Engineer: This site mixes greasy helix surfaces with polar amides and many positively charged side chains, so a binder must cover the oily parts without leaving buried polar groups unpartnered. The target is a YfiR family protein from Verrucomicrobiaceae.

Its sequence is: MIVPFMTRACRKHPWLLVMACFLAIASDVRAQPSKEYQLKAAFLYNFAKFVEWPARSFASPESPFVIGVYRADSFGGELEKAVKGRKIGGHPIVVSLVPSAAAARQTQILFVGAAQDGKLAELKGALQGSPVLTVGESPAFAKQGGMITFALKDNSLRFTIDNGSAEKAGVKISSQLRKLAQRQEGGTKP

The starting design, an 84-residue minibinder, is: EYYVDVTFEDPDGDEYSVSVPVDKEKQEEVRKIVERYQEDPNSNAFLVFYFEDDNRLYVYIAPLEDEEEARRVLEEILEVVRRR

In silico complex, binder last:
Amino acid sequence: MIVPFMTRACRKHPWLLVMACFLAIASDVRAQPSKEYQLKAAFLYNFAKFVEWPARSFASPESPFVIGVYRADSFGGELEKAVKGRKIGGHPIVVSLVPSAAAARQTQILFVGAAQDGKLAELKGALQGSPVLTVGESPAFAKQGGMITFALKDNSLRFTIDNGSAEKAGVKISSQLRKLAQRQEGGTKP
Amino acid sequence: EYYVDVTFEDPDGDEYSVSVPVDKEKQEEVRKIVERYQEDPNSNAFLVFYFEDDNRLYVYIAPLEDEEEARRVLEEILEVVRRR
Repeated sequence: MIVPFMTRACRKHPWLLVMACFLAIASDVRAQPSKEYQLKAAFLYNFAKFVEWPARSFASPESPFVIGVYRADSFGGELEKAVKGRKIGGHPIVVSLVPSAAAARQTQILFVGAAQDGKLAELKGALQGSPVLTVGESPAFAKQGGMITFALKDNSLRFTIDNGSAEKAGVKISSQLRKLAQRQEGGTKP
Repeated sequence: EYYVDVTFEDPDGDEYSVSVPVDKEKQEEVRKIVERYQEDPNSNAFLVFYFEDDNRLYVYIAPLEDEEEARRVLEEILEVVRRR
């Protein structure tokens, strides 16, 4: 019997060496409530790298990439800060407060805060068939066919993906992003 | 004082975080590293991004299909913050 499992683990999983470097640097940072919406804003912007919209989602090559926030500003300016001066596929990014379910059809990404859980059925009906990536933060949103749902688990921000809902809307979420969501459900340590 | 806060999610979905005090020049160097990887059209093998709050730069890294490249990005950032 030979194998010191630690020697084999170091060769197969080099991030174990990275973990040792983390310990040598010595501080843990945990999520904070104000950090939560900064991180959600960063995720909204970065999701677009891994999502494809059909060409009909844009009126022209110069039309904006609209990130809508449904009915109330959940981000307090953090979303605008995260996307300032940035583009997706050549489209300048615009953040917009979306006051009604009908107006939501004009967005590429729509964020739906948990405070809007009472309006989800209306929103789902208004968006049926529209290529809008819907992103929420409540179990009710996920149950109503929301495409991406944030959740906090052990102070880490996680998300789940309902790929079937995205495909029905003509929004293509990459396999890479879907694999990340799956890992997050399986990997949290206490 | 300035900080770089790095979060790395490993392939099993476990999150590891460190906060390192740095000067402003190191913080800006880390930001540029992340921006370079975000602009690389061949970088679909991992997710990397940052956001800022006050004097803190938060960096998130997760491998997707290339674990060694995600580790290399993390090591490049850590080499900057460990200098001096």

Analyst: The structures are computed rather than measured, so every effect on binding is a prediction. At the start, the binder's third strand lays L47, F49 and F51 along the target helix bearing L39, A42, F43 and N46, while binder loop residue L64 nestles against target F50, Q176 and L180.

Engineer: What do E67W and R71I do in the binder's second helix?

Analyst: The variant is about level with the start by the score, so it is not kept. Neither charged residue has a steady target contact, whereas both hydrophobic replacements rest against target P14 and W15. That added nonpolar contact brings no clear benefit.

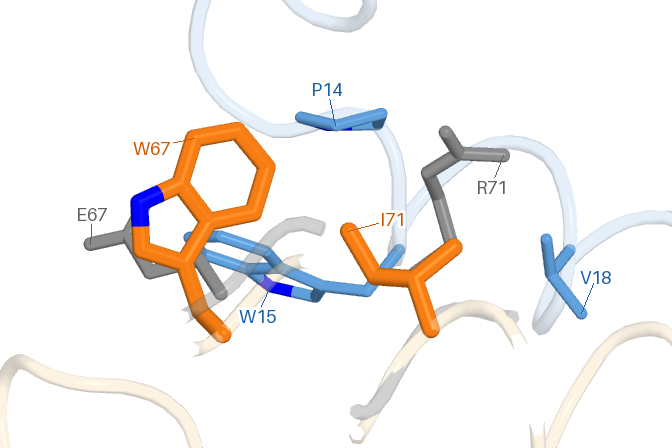
E67W and R71I near target P14, W15 and V18, with old side chains gray, new ones orange and target residues blue. In every panel, a dashed line is a polar contact in that particular model; the text follows the consensus of the predictions, so the two can differ.

Engineer: And D5V, in the first strand?

Analyst: It is inferior by the score. Neither side chain engages the target steadily. Elsewhere, binder Y50 loses its hydrogen bond to target R86 while other contacts form, so the cost may be indirect.

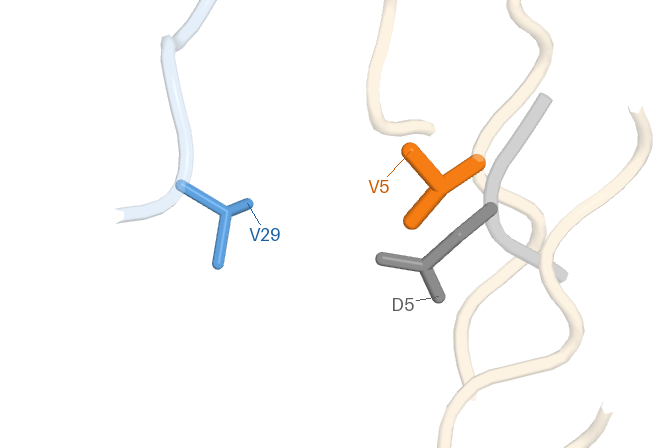
D5V shown with target V29.

Engineer: How about E65L in a loop, with L78K in the second helix?

Analyst: That pair is far inferior by the score, with no reliable placement on the target. Beforehand, binder E65 lies against target Q176 and L78 has no steady partner. Removing an acid and adding a lysine may suit this basic target poorly, but the effects cannot be separated.

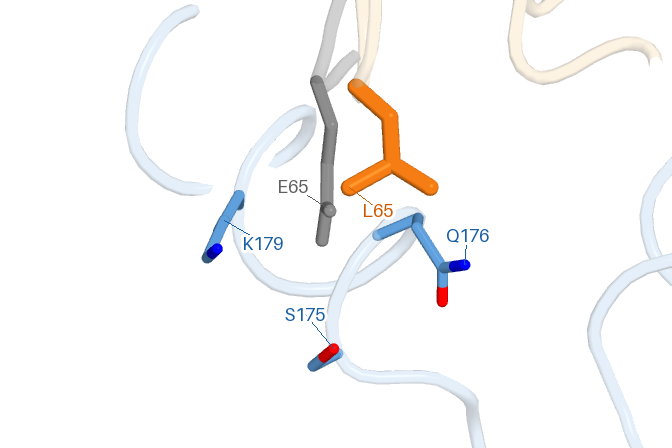
E65L laid onto the earlier pose, beside target S175, Q176 and K179.

Engineer: What follows from V18A in the second strand and Y60I in the fourth?

Analyst: By the score, a far inferior variant, whose docking is uncertain. Binder Y60 originally leans on target F43, while binder V18 has no lasting target contact. Losing the aromatic ring could matter, as could weakening the sheet with alanine.

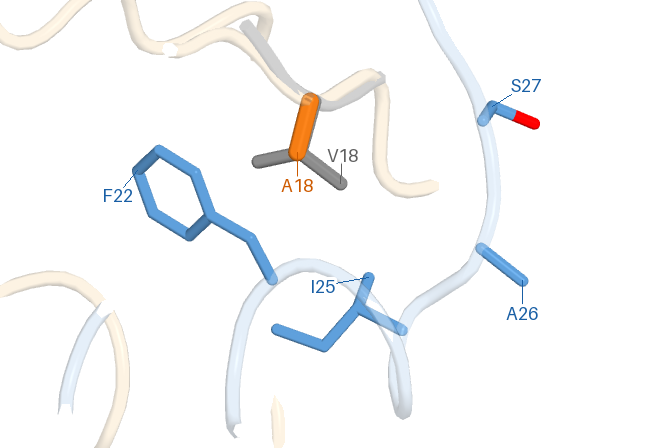
V18A superimposed on the earlier pose, with target F22, I25, A26 and S27.

Engineer: Suppose the binder takes V18I instead, along with P63R in the fourth strand.

Analyst: This too is far inferior by the score, and no convincing complex emerges. The backbone of binder P63 originally hydrogen-bonds to target R183. An arginine there might be repelled by target R183 and K179, though V18I may share the responsibility.

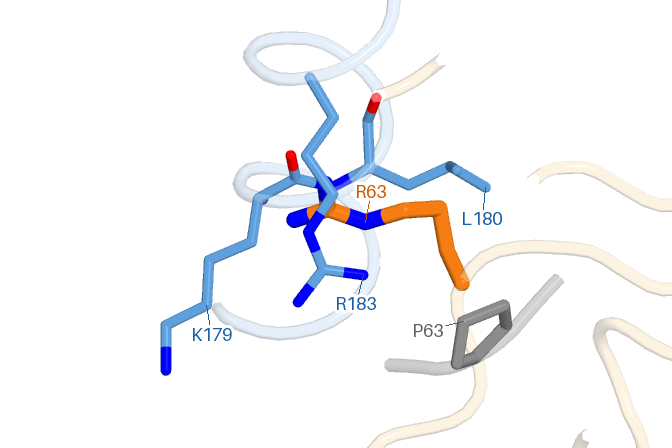
P63R placed on the earlier pose, near target K179, L180 and R183.

Engineer: What about E9A in the first strand and F51Y in the third?

Analyst: They leave the score essentially unchanged, and the start remains the best design so far. Binder A9 gives up the glutamate's hydrogen bond to target Q184. Binder Y51 retains the ring's contacts with target Q38, L39 and A42, but not K35. The binder shifts and brings its A62 against target L180, perhaps offsetting those losses.

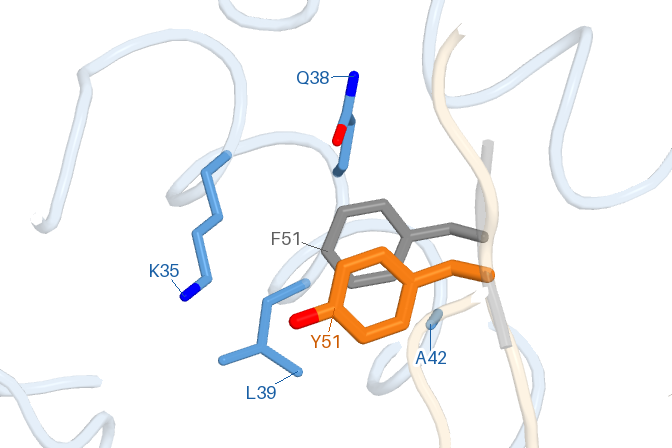
F51Y among target K35, Q38, L39 and A42.

Engineer: How do the loop substitutions S43A and L64K fare?

Analyst: They are far inferior by the score, leaving the binder without a dependable pose. Binder S43 has no steady target contact to lose, but L64 fits against target F50, Q176 and L180. Lysine probably pays heavily for bringing a charge into that largely hydrophobic patch, although this pair does not isolate it.

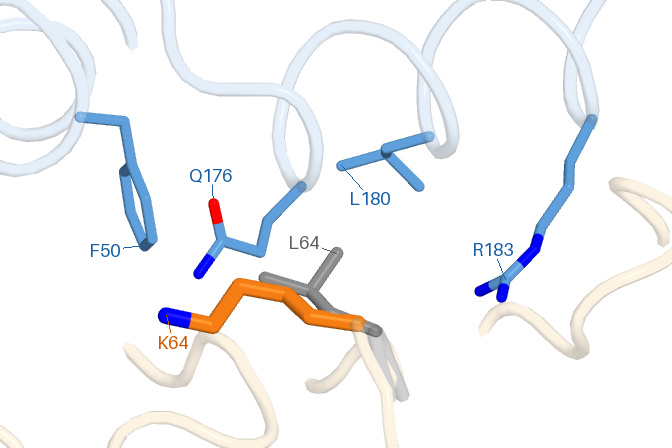
L64K overlaid on the earlier pose, with target F50, Q176, L180 and R183.

Engineer: And P11Y in a loop, with V20F in the second strand?

Analyst: This variant is superior by the score and becomes the best design so far. Binder P11 only grazes target R183, whereas tyrosine packs against it, plausibly because a flat ring suits arginine's flat guanidinium group. Binder position 20 has no steady target contact either way, but phenylalanine could contribute through the fold. Both substitutions carry forward.

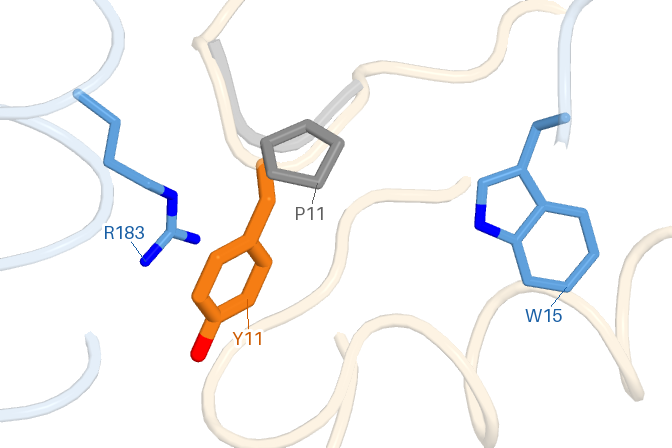
P11Y beside target W15 and R183.

Engineer: From there, what happens with G13Q in the second strand and D53Y in a loop?

Analyst: The result is far inferior by the score, and the binder docks differently. The backbone hydrogen bond from binder G13 to target R158 gives way to a glutamine bond to the backbone of target R183. Binder Y53 keeps the aspartate's contact with target Q38 and adds a hydrogen bond. The earlier arrangement may depend on glycine's small size or flexibility.

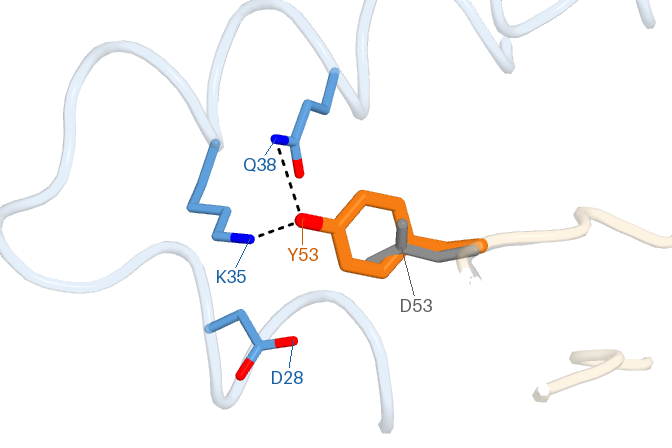
D53Y near target D28, K35 and Q38, with the old binder laid onto the new pose.

Engineer: What do the strand substitutions V18L and F49A bring?

Analyst: A rough tie by the score, so neither is adopted. Binder F49 covers target L39, A42, F43 and N46, while alanine merely brushes A42 and N46. Binder position 18 trades a faint touch on target V29 for packing against target A20. The pose adjusts, and new contacts, including binder L47 against target F43, may compensate for the missing ring.

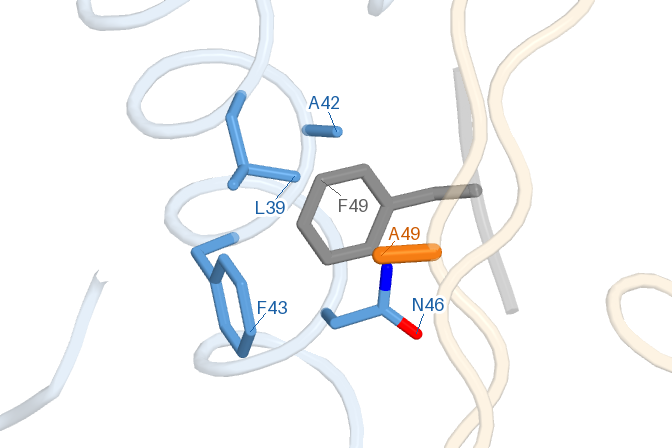
F49A facing target L39, A42, F43 and N46.

Engineer: How about Y11E, with D14E nearby in the second strand?

Analyst: By the score, that is inferior. Binder E11 hardly reaches target R183, where tyrosine packs, and E14 loses the aspartate's glancing contacts with target R158 and K189. This suggests that a ring serves position 11 better than an opposite charge, though D14E clouds the comparison.

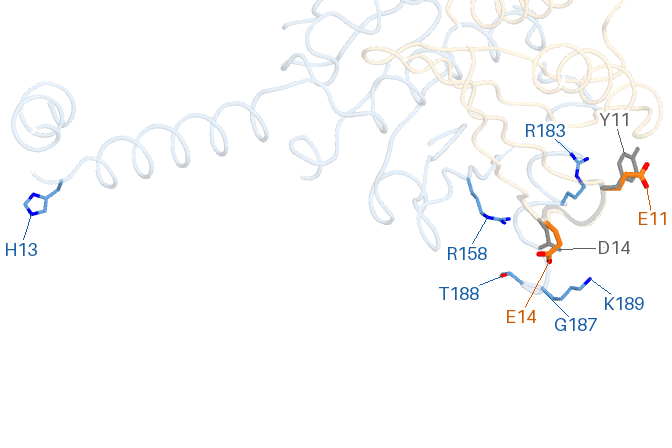
Y11E and D14E with target H13, R158, R183 and K189.

Engineer: What about E52S and D53N, where the third strand runs into a loop?

Analyst: The pair is far superior by the score and joins the best design so far. Local contacts do not explain it: binder position 52 skims target Q38 before and after, and position 53 loosens its contact with that residue. However, the binder shifts. Its D10 gains a salt bridge to target K12 and packing against H13, and its Y11 gains a backbone hydrogen bond to target R183, while its F49 leaves target L39 and A42. The benefit may come from this repositioning.

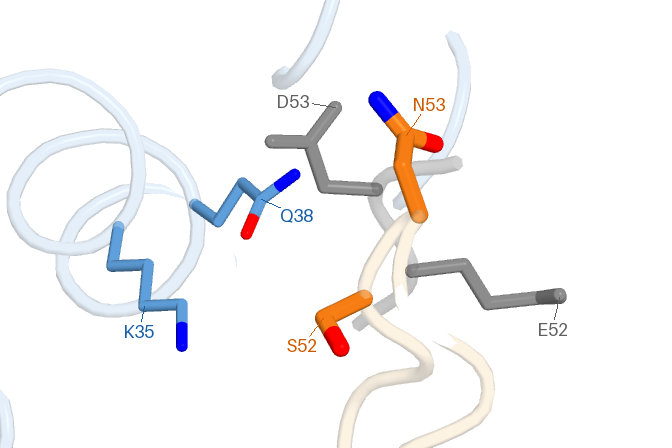
E52S and D53N near target K35 and Q38.

Engineer: And Q38E, in the binder's own first helix?

Analyst: It is superior by the score and is carried forward. The glutamine hydrogen-bonds to target N46. Glutamate keeps that bond, packs against N46, and adds a backbone hydrogen bond with target K49 and a salt bridge to target R86. Since the two side chains are nearly the same size, charge pairing is the likely advantage.

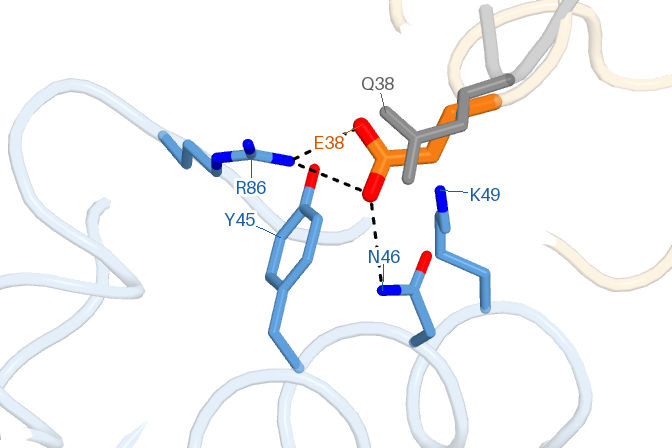
Binder Q38E among target Y45, N46, K49 and R86.

Engineer: What does P63V do alone?

Analyst: Valine is inferior to proline by the score. Both make the backbone hydrogen bond to target R183, but binder G13 loses its bond to target R158, even as other contacts appear. Proline's rigid ring may help hold the binder in a favorable alignment.

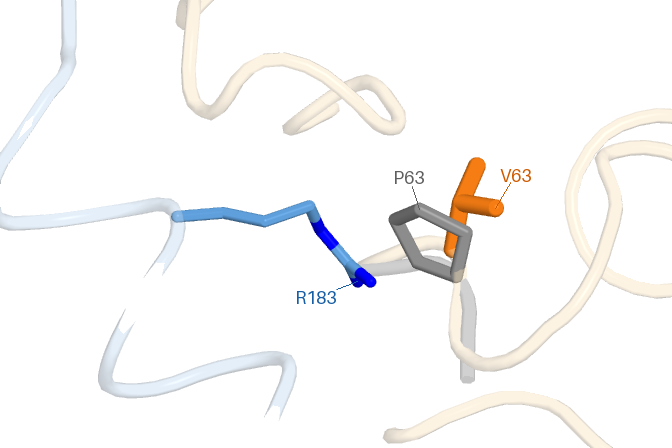
P63V next to target R183.

Engineer: How do D10Y in the first strand and V48I in the third turn out?

Analyst: Far inferior by the score, with no trustworthy binding arrangement. Binder D10 pairs with target K12 and hydrogen-bonds to H13, while binder V48 fits against target A42, F43 and N46. Tyrosine cannot make that salt bridge, and isoleucine may crowd the helix. Either could account for the drop.

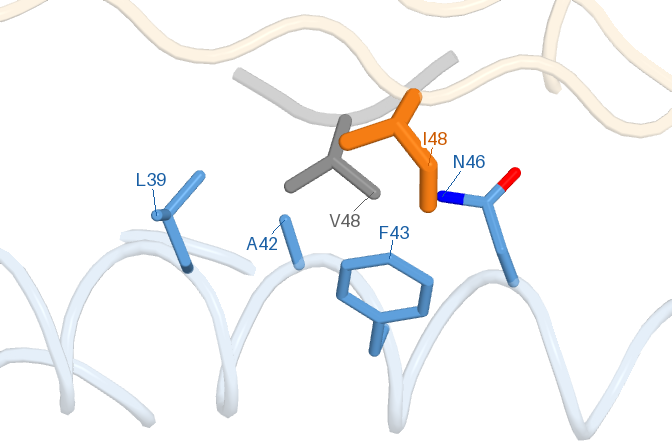
V48I with target L39, A42, F43 and N46.

Engineer: And F8Y in the first strand, with D54K in a loop?

Analyst: That variant ranks as inferior by the score. Either ring at binder position 8 rests on target W15, but binder K54 forfeits the aspartate's salt bridge to target K35 and finds no steady replacement. The charge reversal is the likelier cause, though it is not isolated.

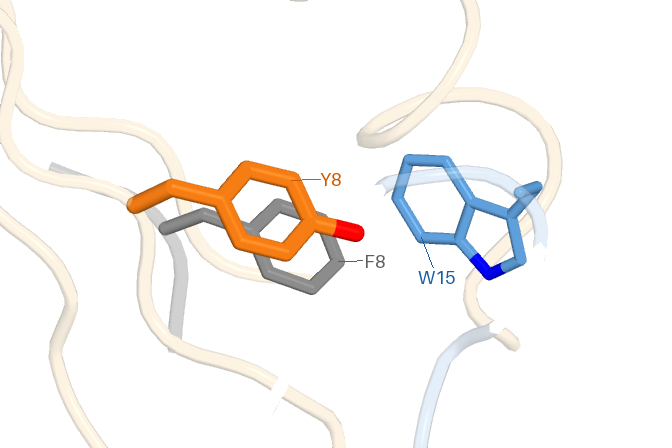
F8Y against target W15.

Engineer: What about S43A by itself?

Analyst: It is comparable by the score and is not retained. Neither residue contacts the target steadily, and a shift in pose exchanges some contacts elsewhere. This points toward L64K as the trouble in the earlier pair, although the surrounding design now differs.

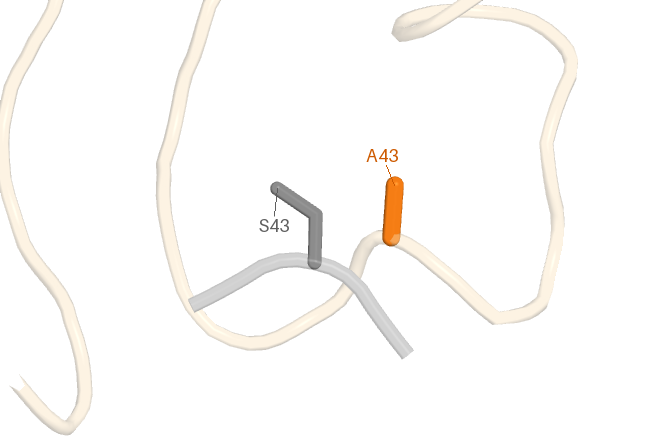
S43A, with no target residue close enough to be drawn.

Engineer: Which design is best overall?

Analyst: The one carrying P11Y, V20F, Q38E, E52S and D53N. It is far superior to the start by the score, and its interface is predicted with confidence.

Its sequence is: EYYVDVTFEDYDGDEYSVSFPVDKEKQEEVRKIVERYEEDPNSNAFLVFYFSNDNRLYVYIAPLEDEEEARRVLEEILEVVRRR

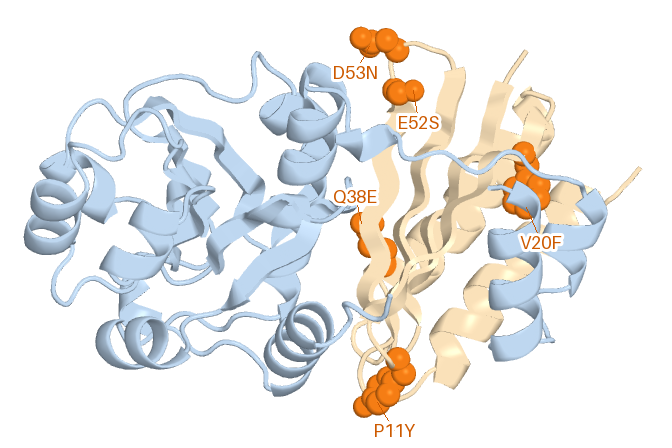
The final complex, with the target pale blue, the binder pale orange and side chains that differ from the start as orange spheres.

Engineer: So what does this target want from a binder?

Analyst: The predictions favor a hydrophobic center bordered by well-placed acids. Binder F46, V48 and Y60 gather around target F43, and binder L64 meets target F50 and Q176. Around them, binder E38 pairs with target R86, binder D10, D12 and D14 with target K12, binder D54 with target K35, and binder E65 with target K179. The favored design also has tyrosine at 11 against target R183, glycine at 13 and proline at 63.

Acids appear useful where they have partners, since neutral residues at binder positions 52 and 53 are preferred as a pair. The predictions discourage positive charge at binder positions 54, 63 and 64, and added bulk at 10, 13 and 48, though each of those warnings rests on paired substitutions. Extra hydrophobic contact alone does not ensure better predicted binding.